A nanobody against a putative Se/S carrier protein-like domain

We start with a nanobody of 121 residues, modelled against a helix and neighbouring strands of a putative Se/S carrier protein-like domain-containing protein from Clostridiaceae. Nothing here is measured: all structures and effects on binding are computed.

Target: MSQQGFYVVVFDSTHHAISAEKQLKKEKIAFNVIPTPREITASCGLSIKFNAEVLGTVQKVVEQENIAVKGVYIIEKLHDRKRVTQVS

Starting design: QVQLVESGGGLVQAGGSLRLSCAASGFTFPPTYAYWYRQAPGKEREWVAAISFMTGRTRYADSVKGRFTISRDNAKNTVYLQMNSLKPEDTAVYYCNVMVDTPYLRALQYWGQGTQVTVSA

Co-folded model of the target and the binder:
């Protein structure tokens, strides 16, 4: 089953979210800063949305820059509901 | 080409321990991360643990933090999950997943076949 969805990386603090945005801009990949989805309990209200194609790059950047990540989630539309799944 | 083979599952009493192994072979590009996931009957697959091949940094799901330890042996090309203080809620099929960096910006992920862990009360 192929499904449409996107990834969100959620941070421990606004400082880490801002650092991630800055570093990811250097990678020239597609992403957006969004409000953290309500389904995800987090201390930071900002998250970064991206597609599966760049998941590896996002994970490398946050690790190499020692950016504290709360988690990485996939958000999927399934029929008439939204599913939020932590994937790391 | 790429093969991931999990082993070490079985039946264990609550409070017991198991060590899962994920033997990896056939990579054309270097692995960057390994993960363990699990799926209980009737539930969605959930992430359990991650380890970076670049730094050795580990991360854990809240439900297993302090009880499980992910590690690796680069000489054997093997990833481990040491599971201590097991609970009936840990009963699931456990899957190994390895992420590989490619020159095309797109990481590839490979999955093993899974190994059953059953924790009896």
């Amino acid at each position: 089953m192929s499904q449409q969805g996107f990834y969100v990386v959620v941070f421990d603090s606004t400082h880490h979210a801002i650092s991630a945005e800055k570093q990811l801009k250097k990678e020239k990949i597609a992403f957006n800063v969004i409000p953290t989805p309500r389904e995800i309990t987090a201390s930071c209200g900002l998250s970064i949305k991206f597609n599966a194609e760049v998941l590896g790059t996002v994970q490398k950047v946050v690790e190499q820059e020692n950016i504290a990540v709360k988690g990485v989630y996939i958000i999927e539309k399934l029929h008439d509901r939204k599913r939020v799944t932590q994937v790391s | 080409q790429v093969q991931l083979v999990e082993s070490g599952g079985g039946l264990v009493q609550a409070g017991g321990s198991l060590r899962l192994s994920c033997a990896a072979s056939g990579f054309t590009f270097p692995p960057t991360y390994a993960y363990w996931y699990r799926q209980a009957p009737g539930k969605e697959r959930e992430w359990v643990a991650a380890i970076s091949f670049m730094t050795g940094r580990t991360r854990y799901a809240d439900s297993v933090k302090g009880r499980f330890t992910i590690s690796r042996d680069n000489a054997k090309n093997t990833v481990y999950l040491q599971m201590n203080s097991l609970k009936p809620e840990d009963t699931a099929v456990y899957y190994c997943n390895v992420m590989v960096d490619t020159p095309y910006l797109r990481a590839l992920q490979y999955w093993g076949q899974g190994t059953q862990v059953t924790v009896s009360a």

Numbering is sequential along each chain, with no antibody scheme. The binder's CDR loops address the target helix at Gln59, Lys60 and Glu63, while its framework meets the target strand carrying Arg83 and Gln86 to Ser88. Each trial mutates the incumbent, the best binder so far.

Trial 1. We put glycine in place of Tyr35 and aspartate in place of Arg57. The predicted interaction loses much of the incumbent's strength, and no reliable pose emerges. In CDR1, Tyr35 hydrogen-bonds to target Gln59 and rests on Ser88, which glycine has no side chain to do. In CDR2, Arg57 only grazes target Glu63 and Asn66, but an acid there might repel the glutamate. Either mutation could be responsible.

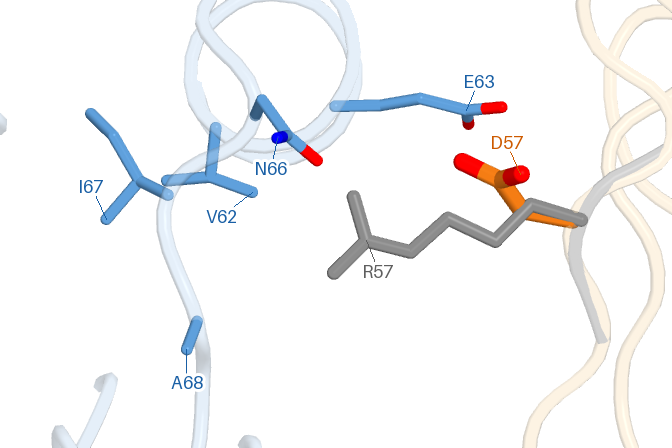
Aspartate in place of Arg57, laid onto the earlier pose near target Glu63 and Asn66, with the old side chain gray, the new orange and target residues blue. These views use one predicted model apiece and draw its polar contacts as dashes; only those that persist from model to model count as bonds in the text.

Trial 2. With glutamate in place of Arg106, predicted recognition of the target is poorer than the incumbent's. This CDR3 arginine lies against target Glu53. The variant's placement is uncertain, but reversing the charge beside an acid plausibly brings repulsion.

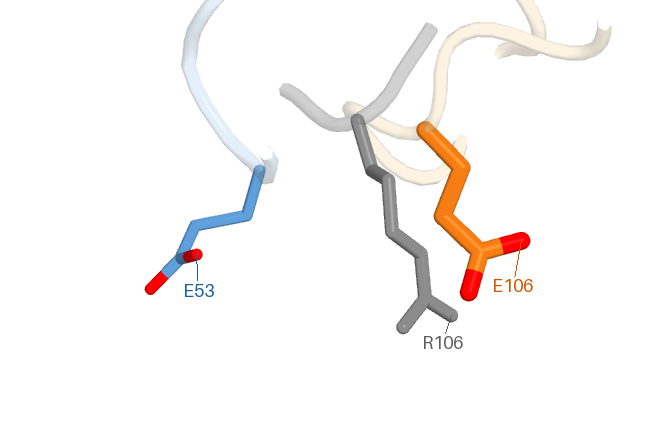
Glutamate in place of Arg106, with target Glu53.

Trial 3. Given asparagine in place of Thr55, the binder is predicted to lose affinity. This CDR2 threonine both hydrogen-bonds to target Glu63 and packs against it. Asparagine can donate a hydrogen bond too, but may fit less snugly without threonine's branched shape. There is no dependable pose to check.

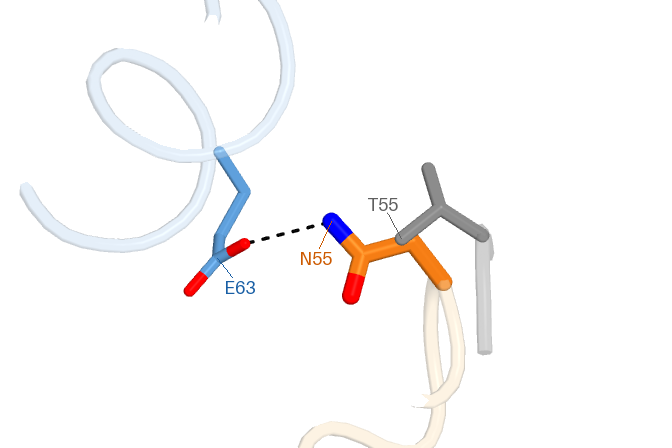
Asparagine in place of Thr55, with target Glu63.

Trial 4. Next come tyrosine in place of Ser52 and threonine in place of Arg57, both in CDR2. The modelled interaction is far weaker than the incumbent's, and its geometry is unresolved. Little Ser52 hydrogen-bonds to target Glu63, where an aromatic ring may not fit. Losing the nearby positive charge could also contribute.

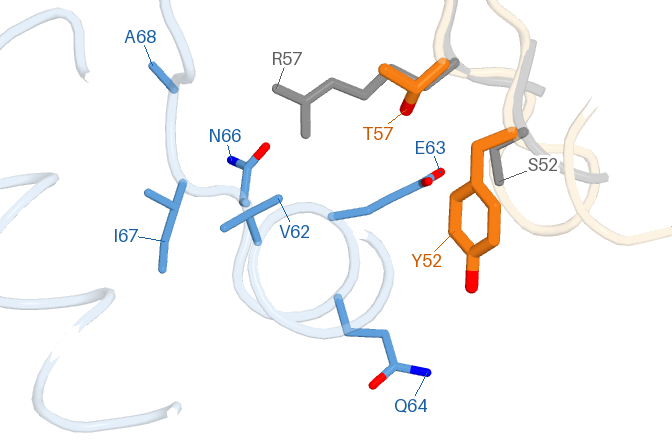
Tyrosine in place of Ser52 and threonine in place of Arg57, laid onto the earlier pose near target Glu63 and Asn66.

Trial 5. With phenylalanine in place of Tyr33 and aspartate in place of Tyr35, predicted recognition falls below the incumbent's. In CDR1, Tyr33 lies on target Gln59 and hydrogen-bonds to its backbone and to Glu63. Phenylalanine lacks the necessary hydroxyl, and aspartate lacks Tyr35's reach. With the variant's position in doubt, these remain possible explanations.

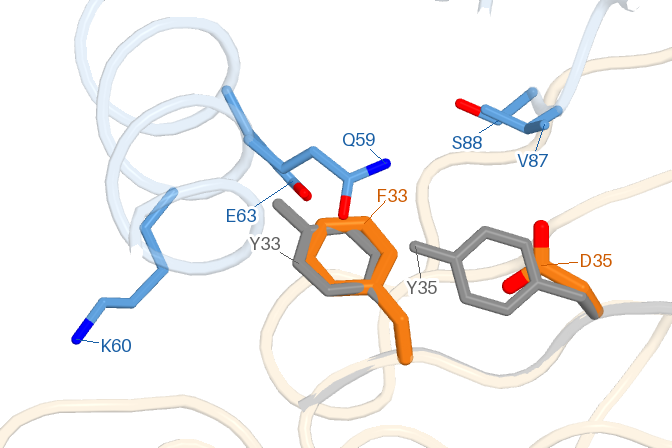
Phenylalanine in place of Tyr33 and aspartate in place of Tyr35, laid onto the earlier pose near target Gln59, Glu63 and Ser88.

Trial 6. We combine asparagine in place of Thr55 with lysine in place of Arg59. The binder loses a great deal of predicted affinity and has no trustworthy pose. In CDR2, Arg59 hydrogen-bonds to the backbone of target Lys70. The drop exceeds that with asparagine alone, suggesting that lysine's charge cannot stand in for arginine's broad, hydrogen-bonding tip.

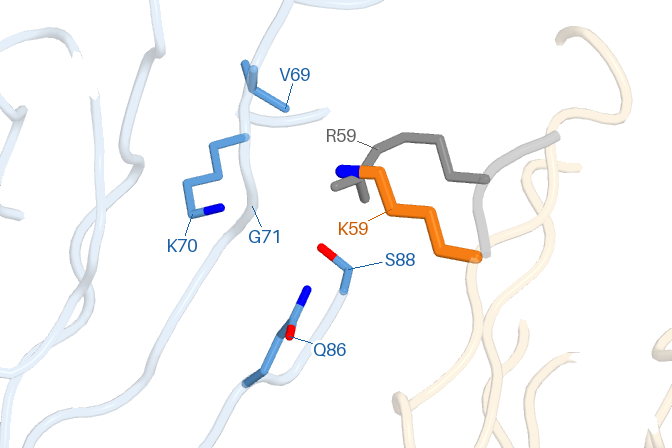
Lysine in place of Arg59, with target Lys70, Gly71 and Ser88.

Trial 7. With arginine in place of Pro103, the computed interaction loses strength against the incumbent. This CDR3 proline has no lasting contact with the target, and the variant cannot be placed reliably, so contacts offer no explanation. Proline may help shape the loop.

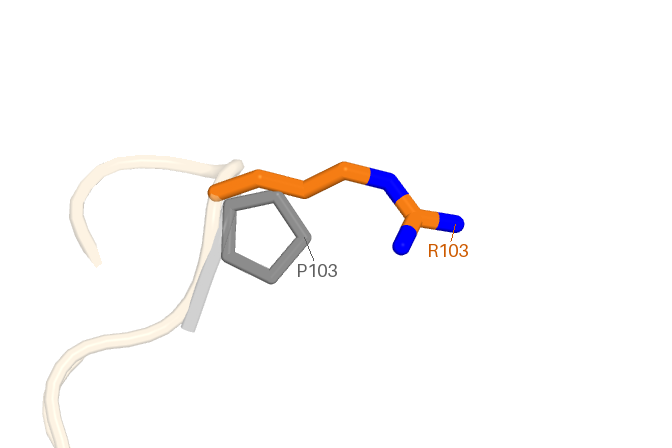
Arginine in place of Pro103, with no target residue close enough to draw.

Trial 8. With glutamine in place of Met99, predicted recognition improves, and this becomes the incumbent. The CDR3 methionine packs against target Leu55 and Gln59, whereas glutamine hydrogen-bonds to Gln59. The two are similar in length, so the gain probably comes from giving the target's amide a polar partner.

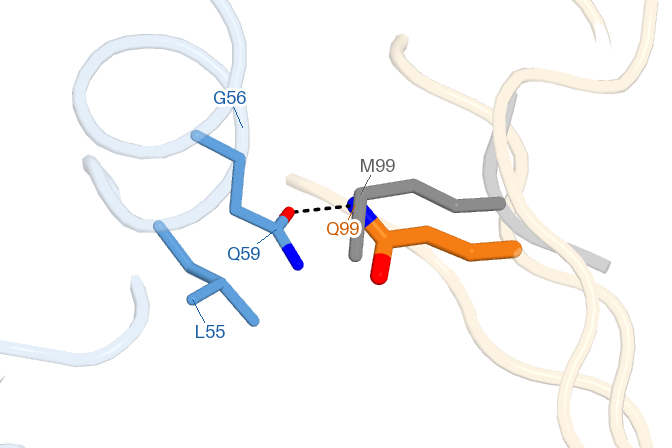
Glutamine in place of Met99, with target Leu55, Gly56 and Gln59.

Trial 9. Carrying methionine in place of Arg59 and isoleucine in place of Leu105, the binder is predicted to lose affinity heavily. No clear pose results. Arg59 now hydrogen-bonds to the target backbone at Lys70 and Ser88, which methionine's side chain cannot do. Leu105, in CDR3, has no steady contact, making the arginine the likelier cause, though it is not isolated.

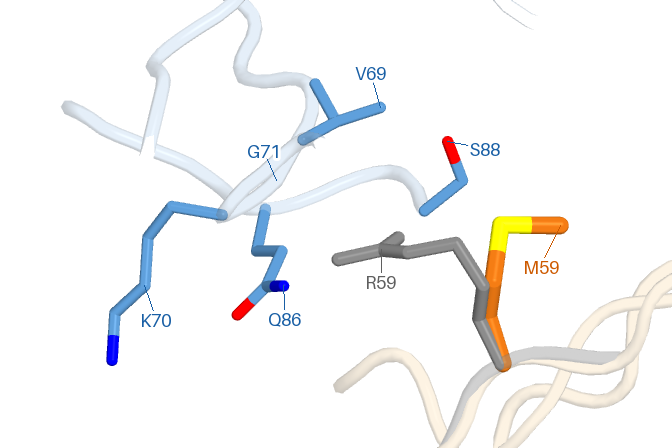
Methionine in place of Arg59, laid onto the earlier pose near target Lys70 and Ser88.

Trial 10. We pair glycine in place of Tyr35 with methionine in place of Arg106. The predicted interaction is much weaker than the incumbent's, with no settled arrangement. Gone are the tyrosine that spans target Gln59 and Ser88 and the positive charge beside target Glu53. Both variants with glycine here fare very badly, but each carries another mutation.

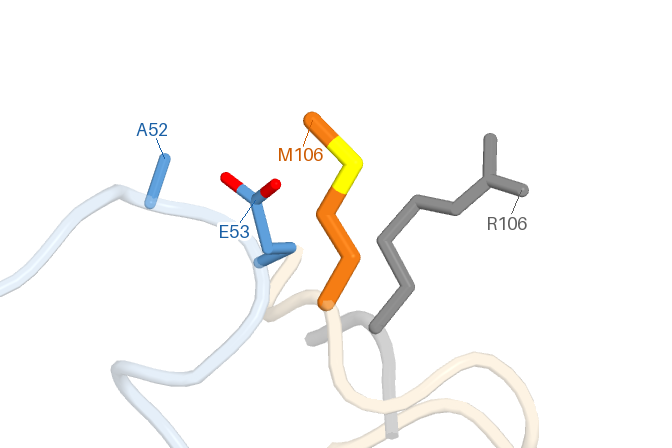
Methionine in place of Arg106, with target Ala52 and Glu53.

Trial 11. With arginine in place of Tyr33 and threonine in place of Ser52, modelled recognition is poorer than the incumbent's. Arg33 still lies on target Gln59 and forms a salt bridge with Glu63, while Thr52 keeps serine's hydrogen bond to Glu63 and adds packing. However, the bond to the Gln59 backbone disappears, binder Thr55 lets go of Glu63, and binder Met54 leaves target Lys60. The new contacts apparently come at their neighbours' expense.

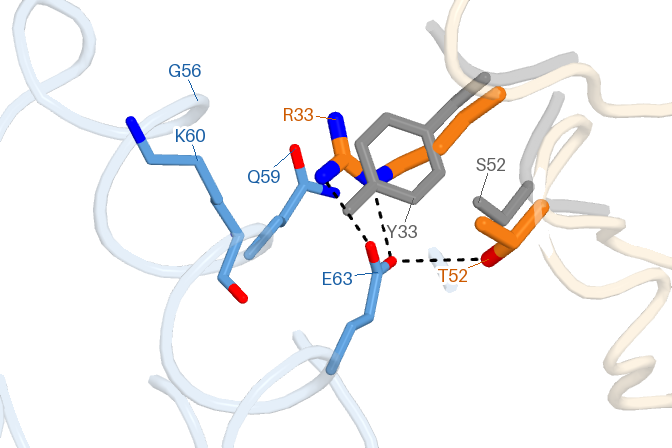
Arginine in place of Tyr33 and threonine in place of Ser52, with target Gln59, Lys60 and Glu63.

Trial 12. With leucine in place of Gln99, the binder's predicted affinity drops sharply, and its placement becomes uncertain. Leucine cannot supply glutamine's hydrogen bond to target Gln59. Together with the earlier methionine, this suggests that the position favors a polar tip, despite target Leu55 nearby.

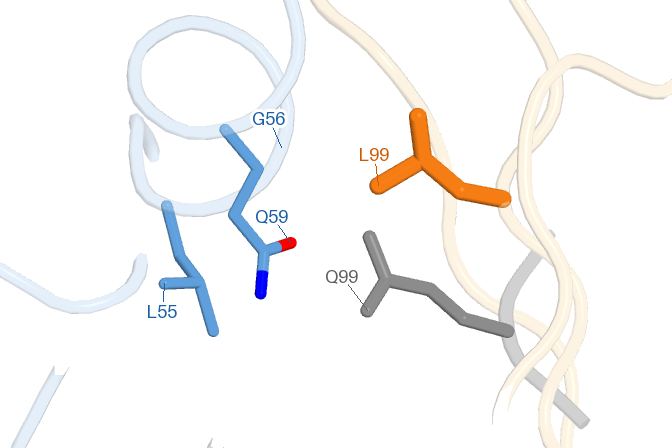
Leucine in place of Gln99, with target Leu55, Gly56 and Gln59.

Trial 13. Now we have asparagine in place of Thr32 and methionine in place of Gln99. The computed interaction falls far below the incumbent's, without a convincing pose. Restoring methionine gives up the hydrogen bond to target Gln59. Thr32, in CDR1, merely brushes target Lys60, so contacts say little about its share.

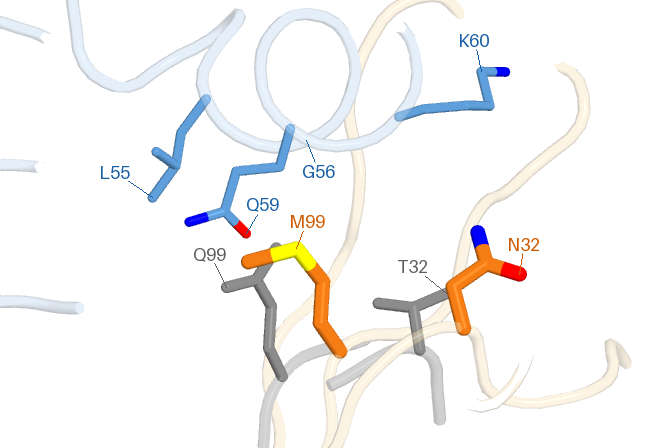
Asparagine in place of Thr32 and methionine in place of Gln99, with target Gln59 and Lys60.

Trial 14. With threonine in place of Val100 and asparagine in place of Asp101, predicted recognition improves, and both CDR3 mutations join the incumbent. Neither residue at 100 holds a contact. Asp101 has a salt bridge with target Lys60, while asparagine only skims target Gly56. Meanwhile, binder Leu105 settles onto target Thr57 and Lys60, and binder Met54 shifts from Lys60 to Glu63. This repacking may outweigh the lost salt bridge, though we cannot credit either mutation alone.

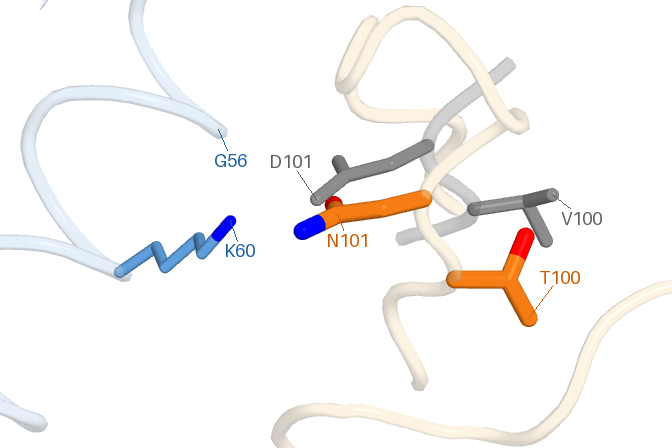
Threonine in place of Val100 and asparagine in place of Asp101, with target Gly56 and Lys60.

Trial 15. Given asparagine in place of Thr55 on this incumbent, the binder suffers a large loss of predicted affinity. Asparagine keeps the hydrogen bond to target Glu63 but loses threonine's packing against it. That supports our earlier inference that shape matters here as well as polarity.

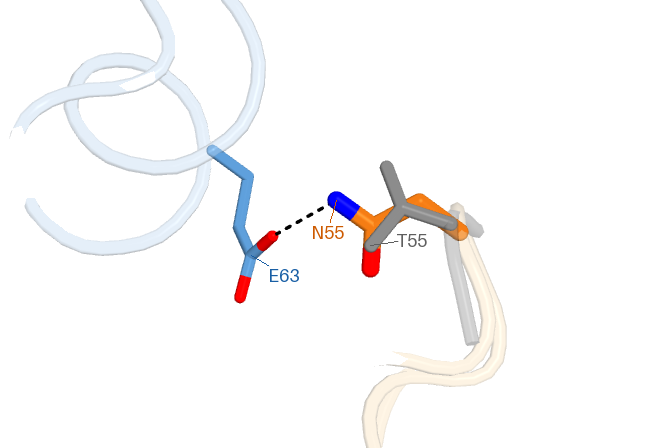
Asparagine in place of Thr55, with target Glu63.

Trial 16. With asparagine in place of Tyr33, the modelled interaction is far weaker than the incumbent's and has no well-defined pose. Asparagine is probably too short to lie along target Gln59 while bonding to its backbone and Glu63. The phenylalanine and arginine variants, though each has another mutation, also fit a need for ring and hydroxyl together.

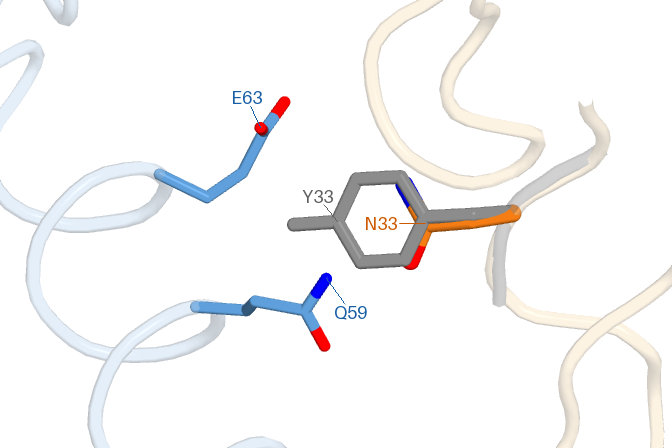
Asparagine in place of Tyr33, laid onto the earlier pose near target Gln59 and Glu63.

Trial 17. With isoleucine in place of Met54 and glycine in place of Leu105, predicted recognition improves, making this the incumbent. In CDR2, isoleucine packs against target Lys60 as well as Glu63. Glycine gives up leucine's packing on target Thr57 and Lys60, but keeps a backbone-to-backbone hydrogen bond with Gly56 and adds another with Thr57. Binder Asn101 also settles against Gly56. CDR3 may be drawing closer to the helix, although the mutations' contributions cannot be separated.

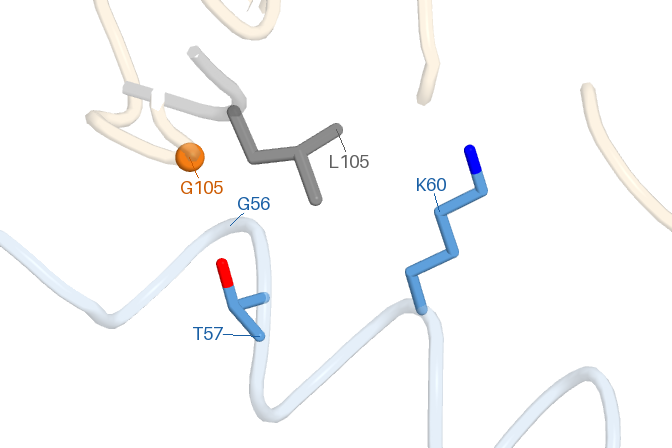
Glycine in place of Leu105, with target Gly56, Thr57 and Lys60.

That design, carrying Ile54, Gln99, Thr100, Asn101 and Gly105, is the best overall. It is predicted to bind far better than the start, with moderate confidence in the modelled interface.

Final design: QVQLVESGGGLVQAGGSLRLSCAASGFTFPPTYAYWYRQAPGKEREWVAAISFITGRTRYADSVKGRFTISRDNAKNTVYLQMNSLKPEDTAVYYCNVQTNTPYGRALQYWGQGTQVTVSA

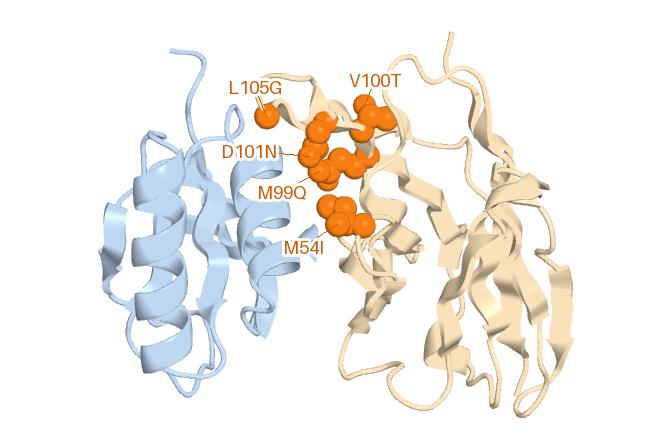
The final complex, with the target pale blue, the binder pale orange and side chains that differ from the start as orange spheres.

So what does this target want? The predictions favor well-fitted polar partners along its helix. Target Gln59 takes the binder's Tyr33, Tyr35 and Gln99. Target Glu63 takes the hydroxyls of Tyr33, Ser52 and Thr55, plus a salt bridge from Arg57, which also bonds to target Asn66. Hydrophobic Ile54 covers target Lys60 and Glu63, while Asn101 and a compact Gly105 approach the target backbone around Gly56 and Thr57.

Beyond the helix, the predictions favor the binder's Arg59 for reaching the target backbone at Lys70 and Ser88. Framework Tyr37, Glu44 and Trp47 hold the target strand throughout, though they go untested.

The predictions disfavor asparagine at binder positions 33 and 55, a hydrophobic side chain at 99, an acid at 106 and arginine at 103. Less certainly, since these mutations come in pairs, they argue against shrinking Tyr35, enlarging Ser52 or replacing Arg57 or Arg59. Here, a salt bridge appears to matter less than how well the surrounding residues fit.